User: Here are two sequences.
The target, the peroxide-responsive repressor PerR from Bacillota: MDAIEILKQLKDKGVRFTPQRQAILEFLLGTTTHPTADEIYHHVKAKFPGVSLGTIYNTLNMLKVHGHLLELSYGDMSSRFDGNPHNHYHIVCSKCGKVVDFHRPLIDLSQEAQEKSGFVILGHRLEFYGICPECRQDEVLN
The starting design, a 63-residue minibinder: SRARRRRELLRRLYYVSQDIRKTRRFLAANPDGGSEEVEENEYDLREYEEYKAMILRELEELQ

A model of the two together, with the target as the first chain:
Amino acid sequence: MDAIEILKQLKDKGVRFTPQRQAILEFLLGTTTHPTADEIYHHVKAKFPGVSLGTIYNTLNMLKVHGHLLELSYGDMSSRFDGNPHNHYHIVCSKCGKVVDFHRPLIDLSQEAQEKSGFVILGHRLEFYGICPECRQDEVLN
Amino acid sequence: SRARRRRELLRRLYYVSQDIRKTRRFLAANPDGGSEEVEENEYDLREYEEYKAMILRELEELQ
């Protein structure tokens, strides 16, 4: 779903969109870096010097509540945000919290899990934890 | 970890609360109501307060 469709859907639900909020959404849709709130803030502040971190956090929460944003809270790392909430997994650096996409068709184990447990399966998560190339290099040099 | 999440939520609470105070000062200085700018700030205040309530509820759950 692109930014125009998301904006229309949210405006139809009564959500107010400022130029700052639109810039936040556009950045999230255009990046695969899984930015933190501070990284989003610095990006948006370059275009809108008056933007507050409160506006960043409130906008991120609004997008998450309406299903247009995934919050990635792994281990002891600051939350990262993904503007594509569907159909992929993540790899997380245990040292610095860097998150990268792991593009693989979703594992369809729902029926087997239901058969073995008796639960109705509502979803799953898969993520890997490791050491990113940058942290591996810092570890060697240190 | 619960400690990391608590610190993150307290940081979010700090900044959202600053926006709430700023918005309340604007509304107190503009009591007429009905102007587009006043209505926008009234909307923003409601949204900020709802989010603040969500943060406080999550903080309570982490105790």
Where do they meet?

Model: The binder's first helix and the loop before it run along the target's Ser52 to Tyr57, Asp38, Glu71 and the Gly75 to Ser79 loop. Its second helix faces the target's Gly14 to Arg16 loop, Arg21, Asn58 and Asn61. All structures and changes in binding here are predictions, with no measurement behind them.

User: What does E40D do, in the second helix?

Model: It scores above the starting design and becomes the working design. Binder Glu40 merely rests against target Arg16, whereas the shorter Asp40 forms a salt bridge with it. Nearby, binder Asp44 switches from Arg16 to target Arg21, and binder Glu47 loses its bridge to Arg21. The gain may reflect this whole rearrangement of charges.

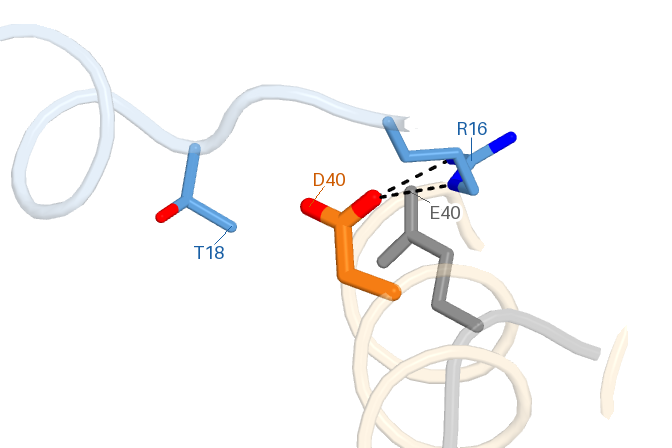
E40D beside target Arg16 and Thr18, with the old side chain gray, the new one orange and target residues blue. Throughout, dashed lines are the polar contacts of just the one model drawn; some don't hold up in repeat predictions, and the text doesn't count them.

User: And Y15D, in the first helix?

Model: This mutant scores far below the working design. Binder Tyr15 lies against target Leu53, and with aspartate there, the binder has no reliable predicted placement. A small charged group is probably a poor substitute for a ring covering a hydrophobic side chain.

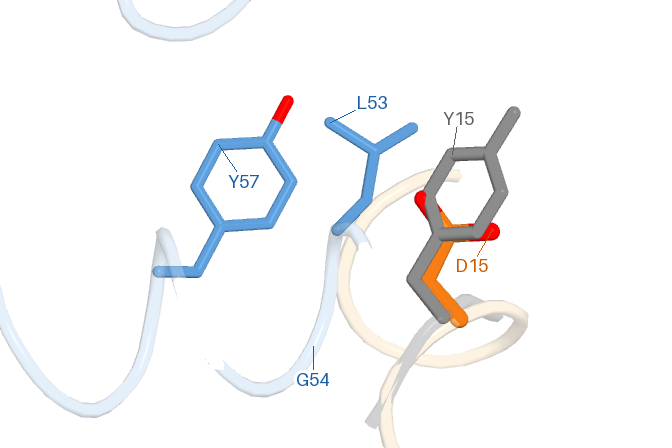
Y15D with target Leu53, Gly54 and Tyr57.

User: What about R12E together with Y15K?

Model: The pair underperforms badly in silico, leaving the binding mode uncertain. Binder Arg12 normally leans on target Tyr57 and bridges to target Glu71, which a glutamate would be expected to repel. The ring against target Leu53 also goes, so the blame cannot be apportioned.

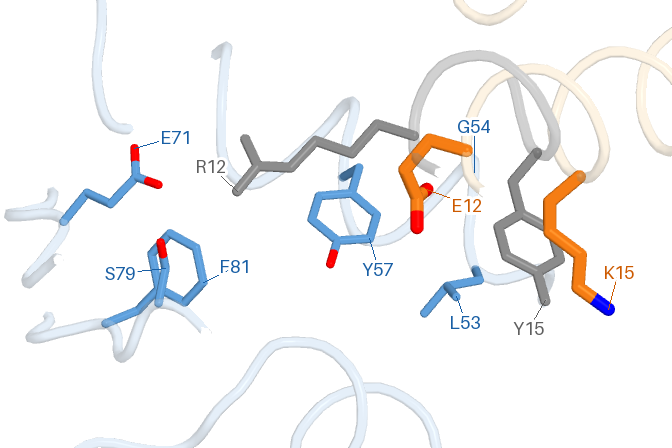
R12E and Y15K with target Leu53, Tyr57 and Glu71.

User: How does E8D fare?

Model: It scores level with the working design and is not kept. Binder Glu8 hydrogen-bonds to target Ser79 while sitting near the like-charged target Glu71. Asp8 loses the bond and remains near that charge, suggesting the bond contributes little.

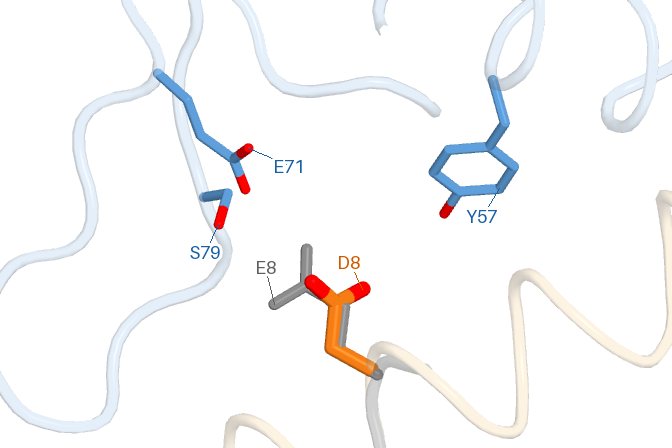
E8D with target Tyr57, Glu71 and Ser79.

User: And N41K with Y51F?

Model: This mutant is superior by the score, and both replacements enter the working design. Binder position 41 has no lasting target contact either way. Binder Phe51 nestles against target Tyr57, Asn58 and Asn61 just as tyrosine does, so the hydroxyl seems dispensable. Binder Asp44 returns to target Arg16, and binder Glu47 regains target Arg21. Neither replacement is tested alone, so neither can take the credit.

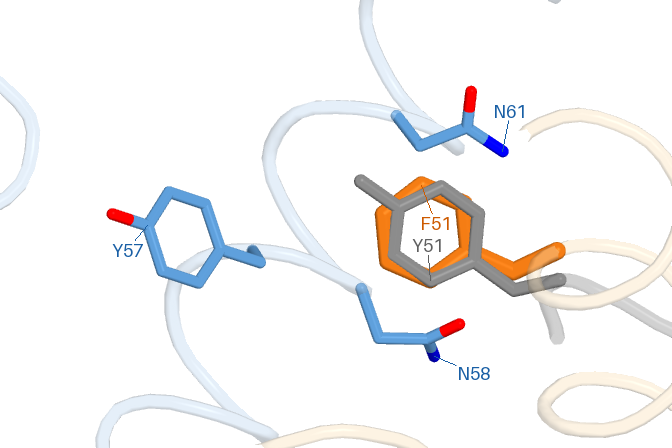
Y51F with target Tyr57, Asn58 and Asn61.

User: What happens with R4K?

Model: It scores below the working design. Like arginine, binder Lys4 lies along target Asp76 and Met77 and hydrogen-bonds to the Met77 backbone, and it even adds a bond to target Ser73. The local contacts do not explain the drop, though farther away the bridge from binder Asp44 to target Arg16 disappears.

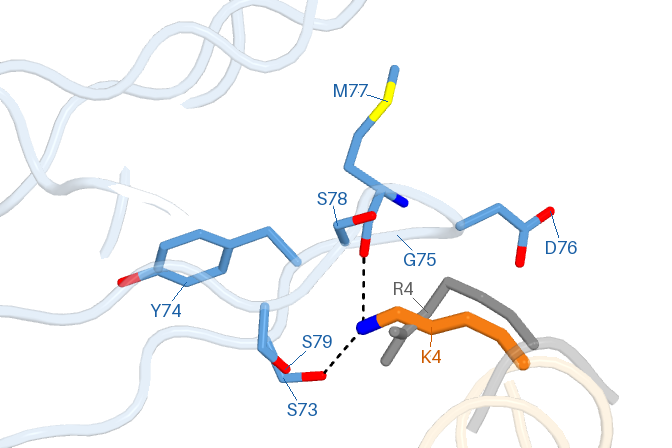
R4K with target Ser73, Asp76 and Met77.

User: What about E8R plus R12Y?

Model: That mutant is far inferior by the score, and no dependable arrangement of the complex emerges. Arginine at binder position 8 might seem to suit target Glu71, but the pair gives up binder Arg12's bridge to that residue and binder Glu8's bond to target Ser79. Losing Arg12 is a plausible cause, though not an isolated one.

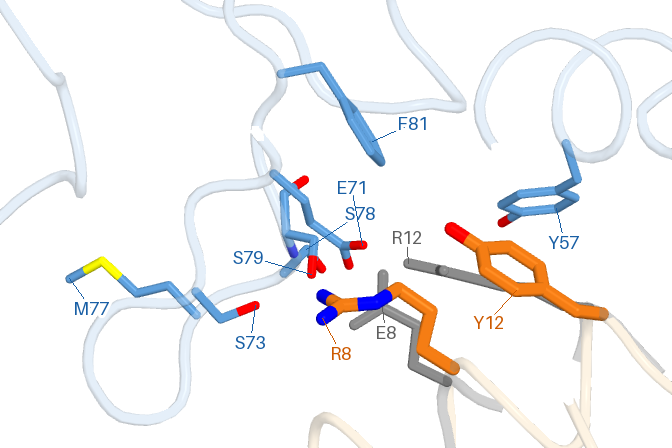
E8R and R12Y, laid onto the earlier design's pose, with target Tyr57, Glu71 and Ser79.

User: And D44F?

Model: It outperforms the working design in silico and is carried forward. Binder Asp44 offers a salt bridge to target Arg16, while Phe44 spreads across target Arg16, Thr18 and Arg21. Arginine has a hydrocarbon stem and a flat end, both good surfaces for a ring. Covering this patch is apparently worth more than the charge pair.

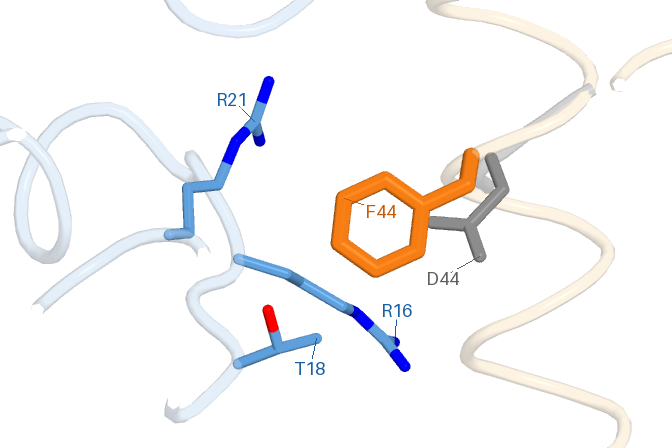
D44F with target Arg16, Thr18 and Arg21.

User: What does Y15N give?

Model: A score far below the working design's. Binder Tyr15's contact with target Leu53 is gone, and the binder cannot be placed with confidence. Asparagine is neutral, so charge alone is unlikely to explain the aspartate result. Loss of the large ring fits all three replacements here.

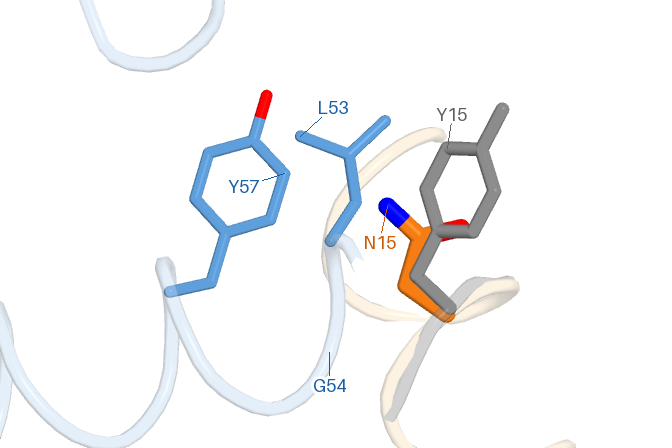
Y15N, laid onto the earlier design's pose, with target Leu53, Gly54 and Tyr57.

User: What if D40E restores the original residue?

Model: The score is essentially unchanged, and Asp40 stays. Binder Glu40 only grazes target Arg16 and Thr18, giving up the salt bridge to Arg16. Aspartate's earlier advantage seems to depend on its surroundings, perhaps mattering less with binder Phe44 covering that arginine.

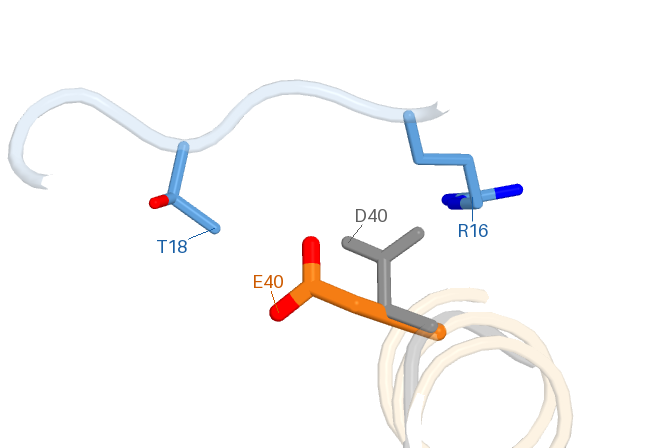
D40E with target Arg16 and Thr18.

User: How about E39T with E47Q?

Model: Together they underperform by a wide margin in silico. Binder Glu39 has a backbone hydrogen bond with target Arg16, and binder Glu47 bridges to target Arg21, bonds to Asn58 and touches Met62. Neither new residue holds a steady contact, the binder shifts, and its Met54 leaves target Val65. Neutralizing Glu47 may be the larger loss, but this pair cannot establish that.

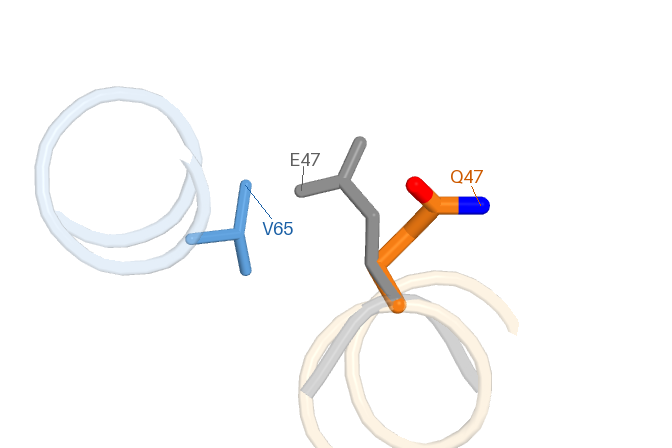
E47Q with target Val65, the old binder laid onto the new pose.

User: And F44L?

Model: It ties with the working design, near enough, so Phe44 remains. Of the three target residues under the ring, binder Leu44 touches only Arg21. Binder Glu39 gains a salt bridge to target Arg16, while binder Tyr43 loses its bond to that residue's backbone. Hydrophobic bulk, aromatic or not, may be enough here.

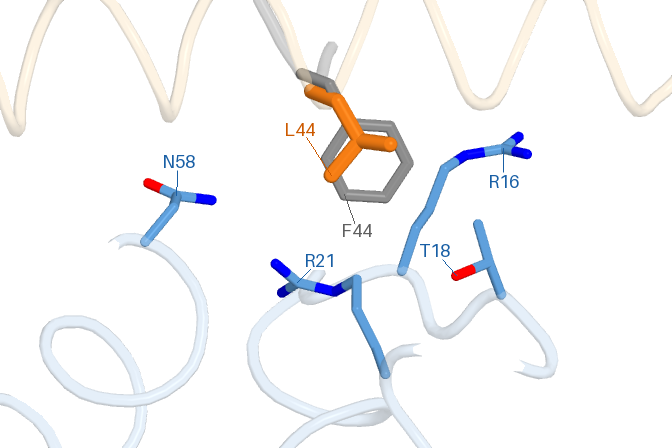
F44L with target Arg16, Thr18 and Arg21.

User: What do R11A and Y43E do together?

Model: The mutant scores far below the working design. Binder Ala11 cannot make Arg11's salt bridge to target Asp38 or its hydrogen bond to target Tyr57. Binder Glu43 still touches target Arg16, but loses Tyr43's bond to that backbone and its contact with target Val15. Both helices give up contacts, and either loss could be responsible.

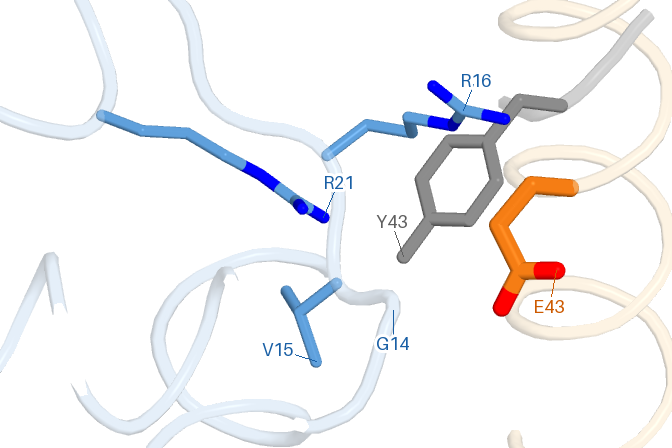
Y43E with target Gly14, Val15, Arg16 and Arg21.

User: And E36I?

Model: It scores about the same and is set aside. Binder Glu36 just brushes target Arg16, and Ile36 makes no persistent contact, so this position probably lies too far out to matter much.

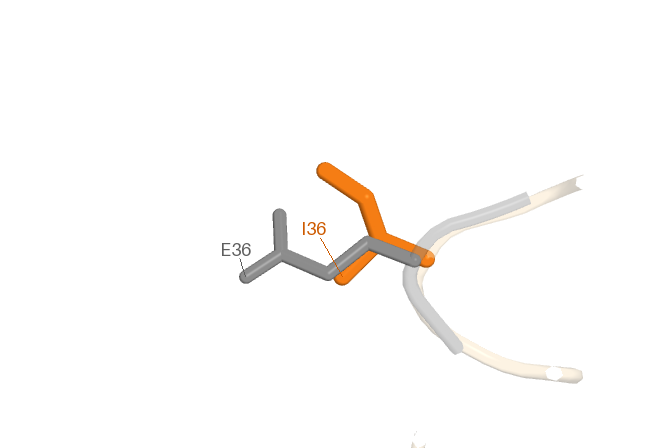
E36I, with no target residue close enough to be drawn.

User: What does R4K do now that Phe44 is present?

Model: This time it is on a par by the score, and Arg4 is retained. Binder Lys4 still lies against target Asp76 and Met77 but lacks arginine's bonds to their backbones, and binder Ser1 loses its backbone bond to target Gly75. The contacts do not explain why lysine costs less here, and it helps in neither setting.

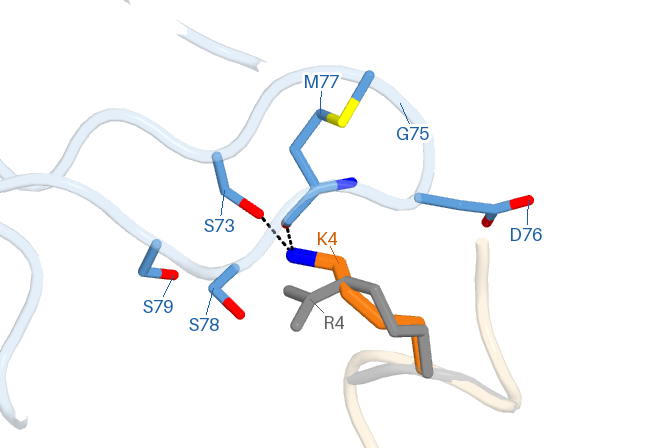
R4K with target Gly75, Asp76 and Met77.

User: What about E39I?

Model: The score hardly moves, so Glu39 stays. Binder Ile39 only skims target Arg16, without Glu39's backbone hydrogen bond. That tolerance points toward E47Q as the costly half of the earlier pair, although threonine itself is never tested alone.

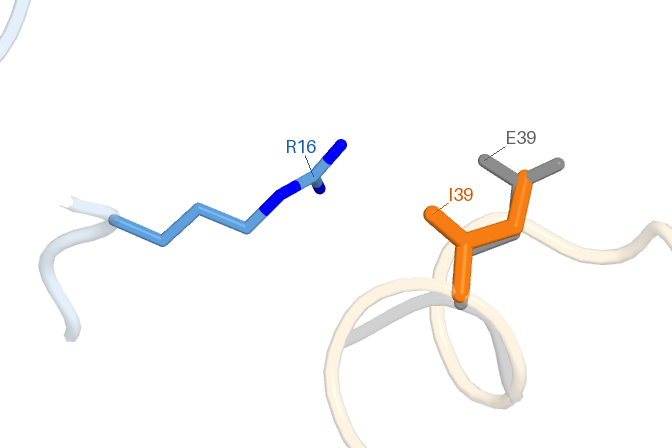
E39I with target Arg16.

User: Which design comes out best overall?

Model: The one carrying E40D, N41K, D44F and Y51F, which scores far above the start and has a confidently predicted interface.
Its sequence: SRARRRRELLRRLYYVSQDIRKTRRFLAANPDGGSEEVEDKEYFLREYEEFKAMILRELEELQ

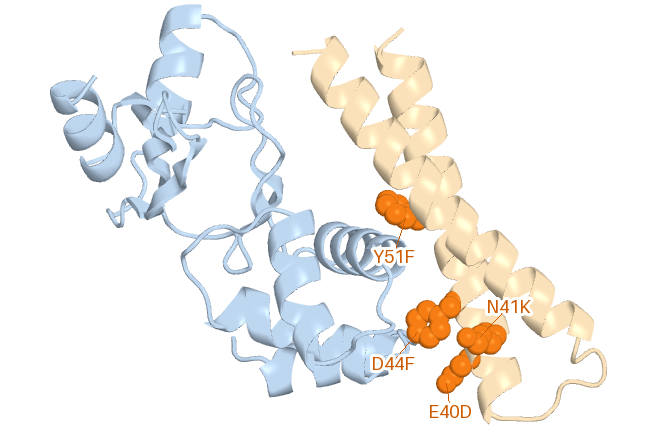
The final complex, target pale blue and binder pale orange, with side chains that differ from the start as orange spheres.

User: So what does this target want from a binder?

Model: On the binder's first helix, the predictions favor a large ring at position 15 against target Leu53, and arginines at 11 and 12 facing target Asp38, Tyr57 and Glu71. Arginine is also the safer choice at 4, beside the target's Asp76 and Met77.

On the second helix, they favor phenylalanine or leucine at 44 by target Arg21, glutamate at 47 reaching target Arg21 and Asn58, tyrosine at 43 against target Val15 and Arg16, and a ring at 51 over target Tyr57, Asn58 and Asn61. The evidence for 11, 12, 43, 47 and 51 comes only from paired replacements. Aspartate at 40 helps in one setting, while 36 and 39 appear tolerant.

The predictions argue most directly against a small polar residue at binder position 15, and more tentatively against removing the charges that pair with target Asp38, Glu71 and Arg21.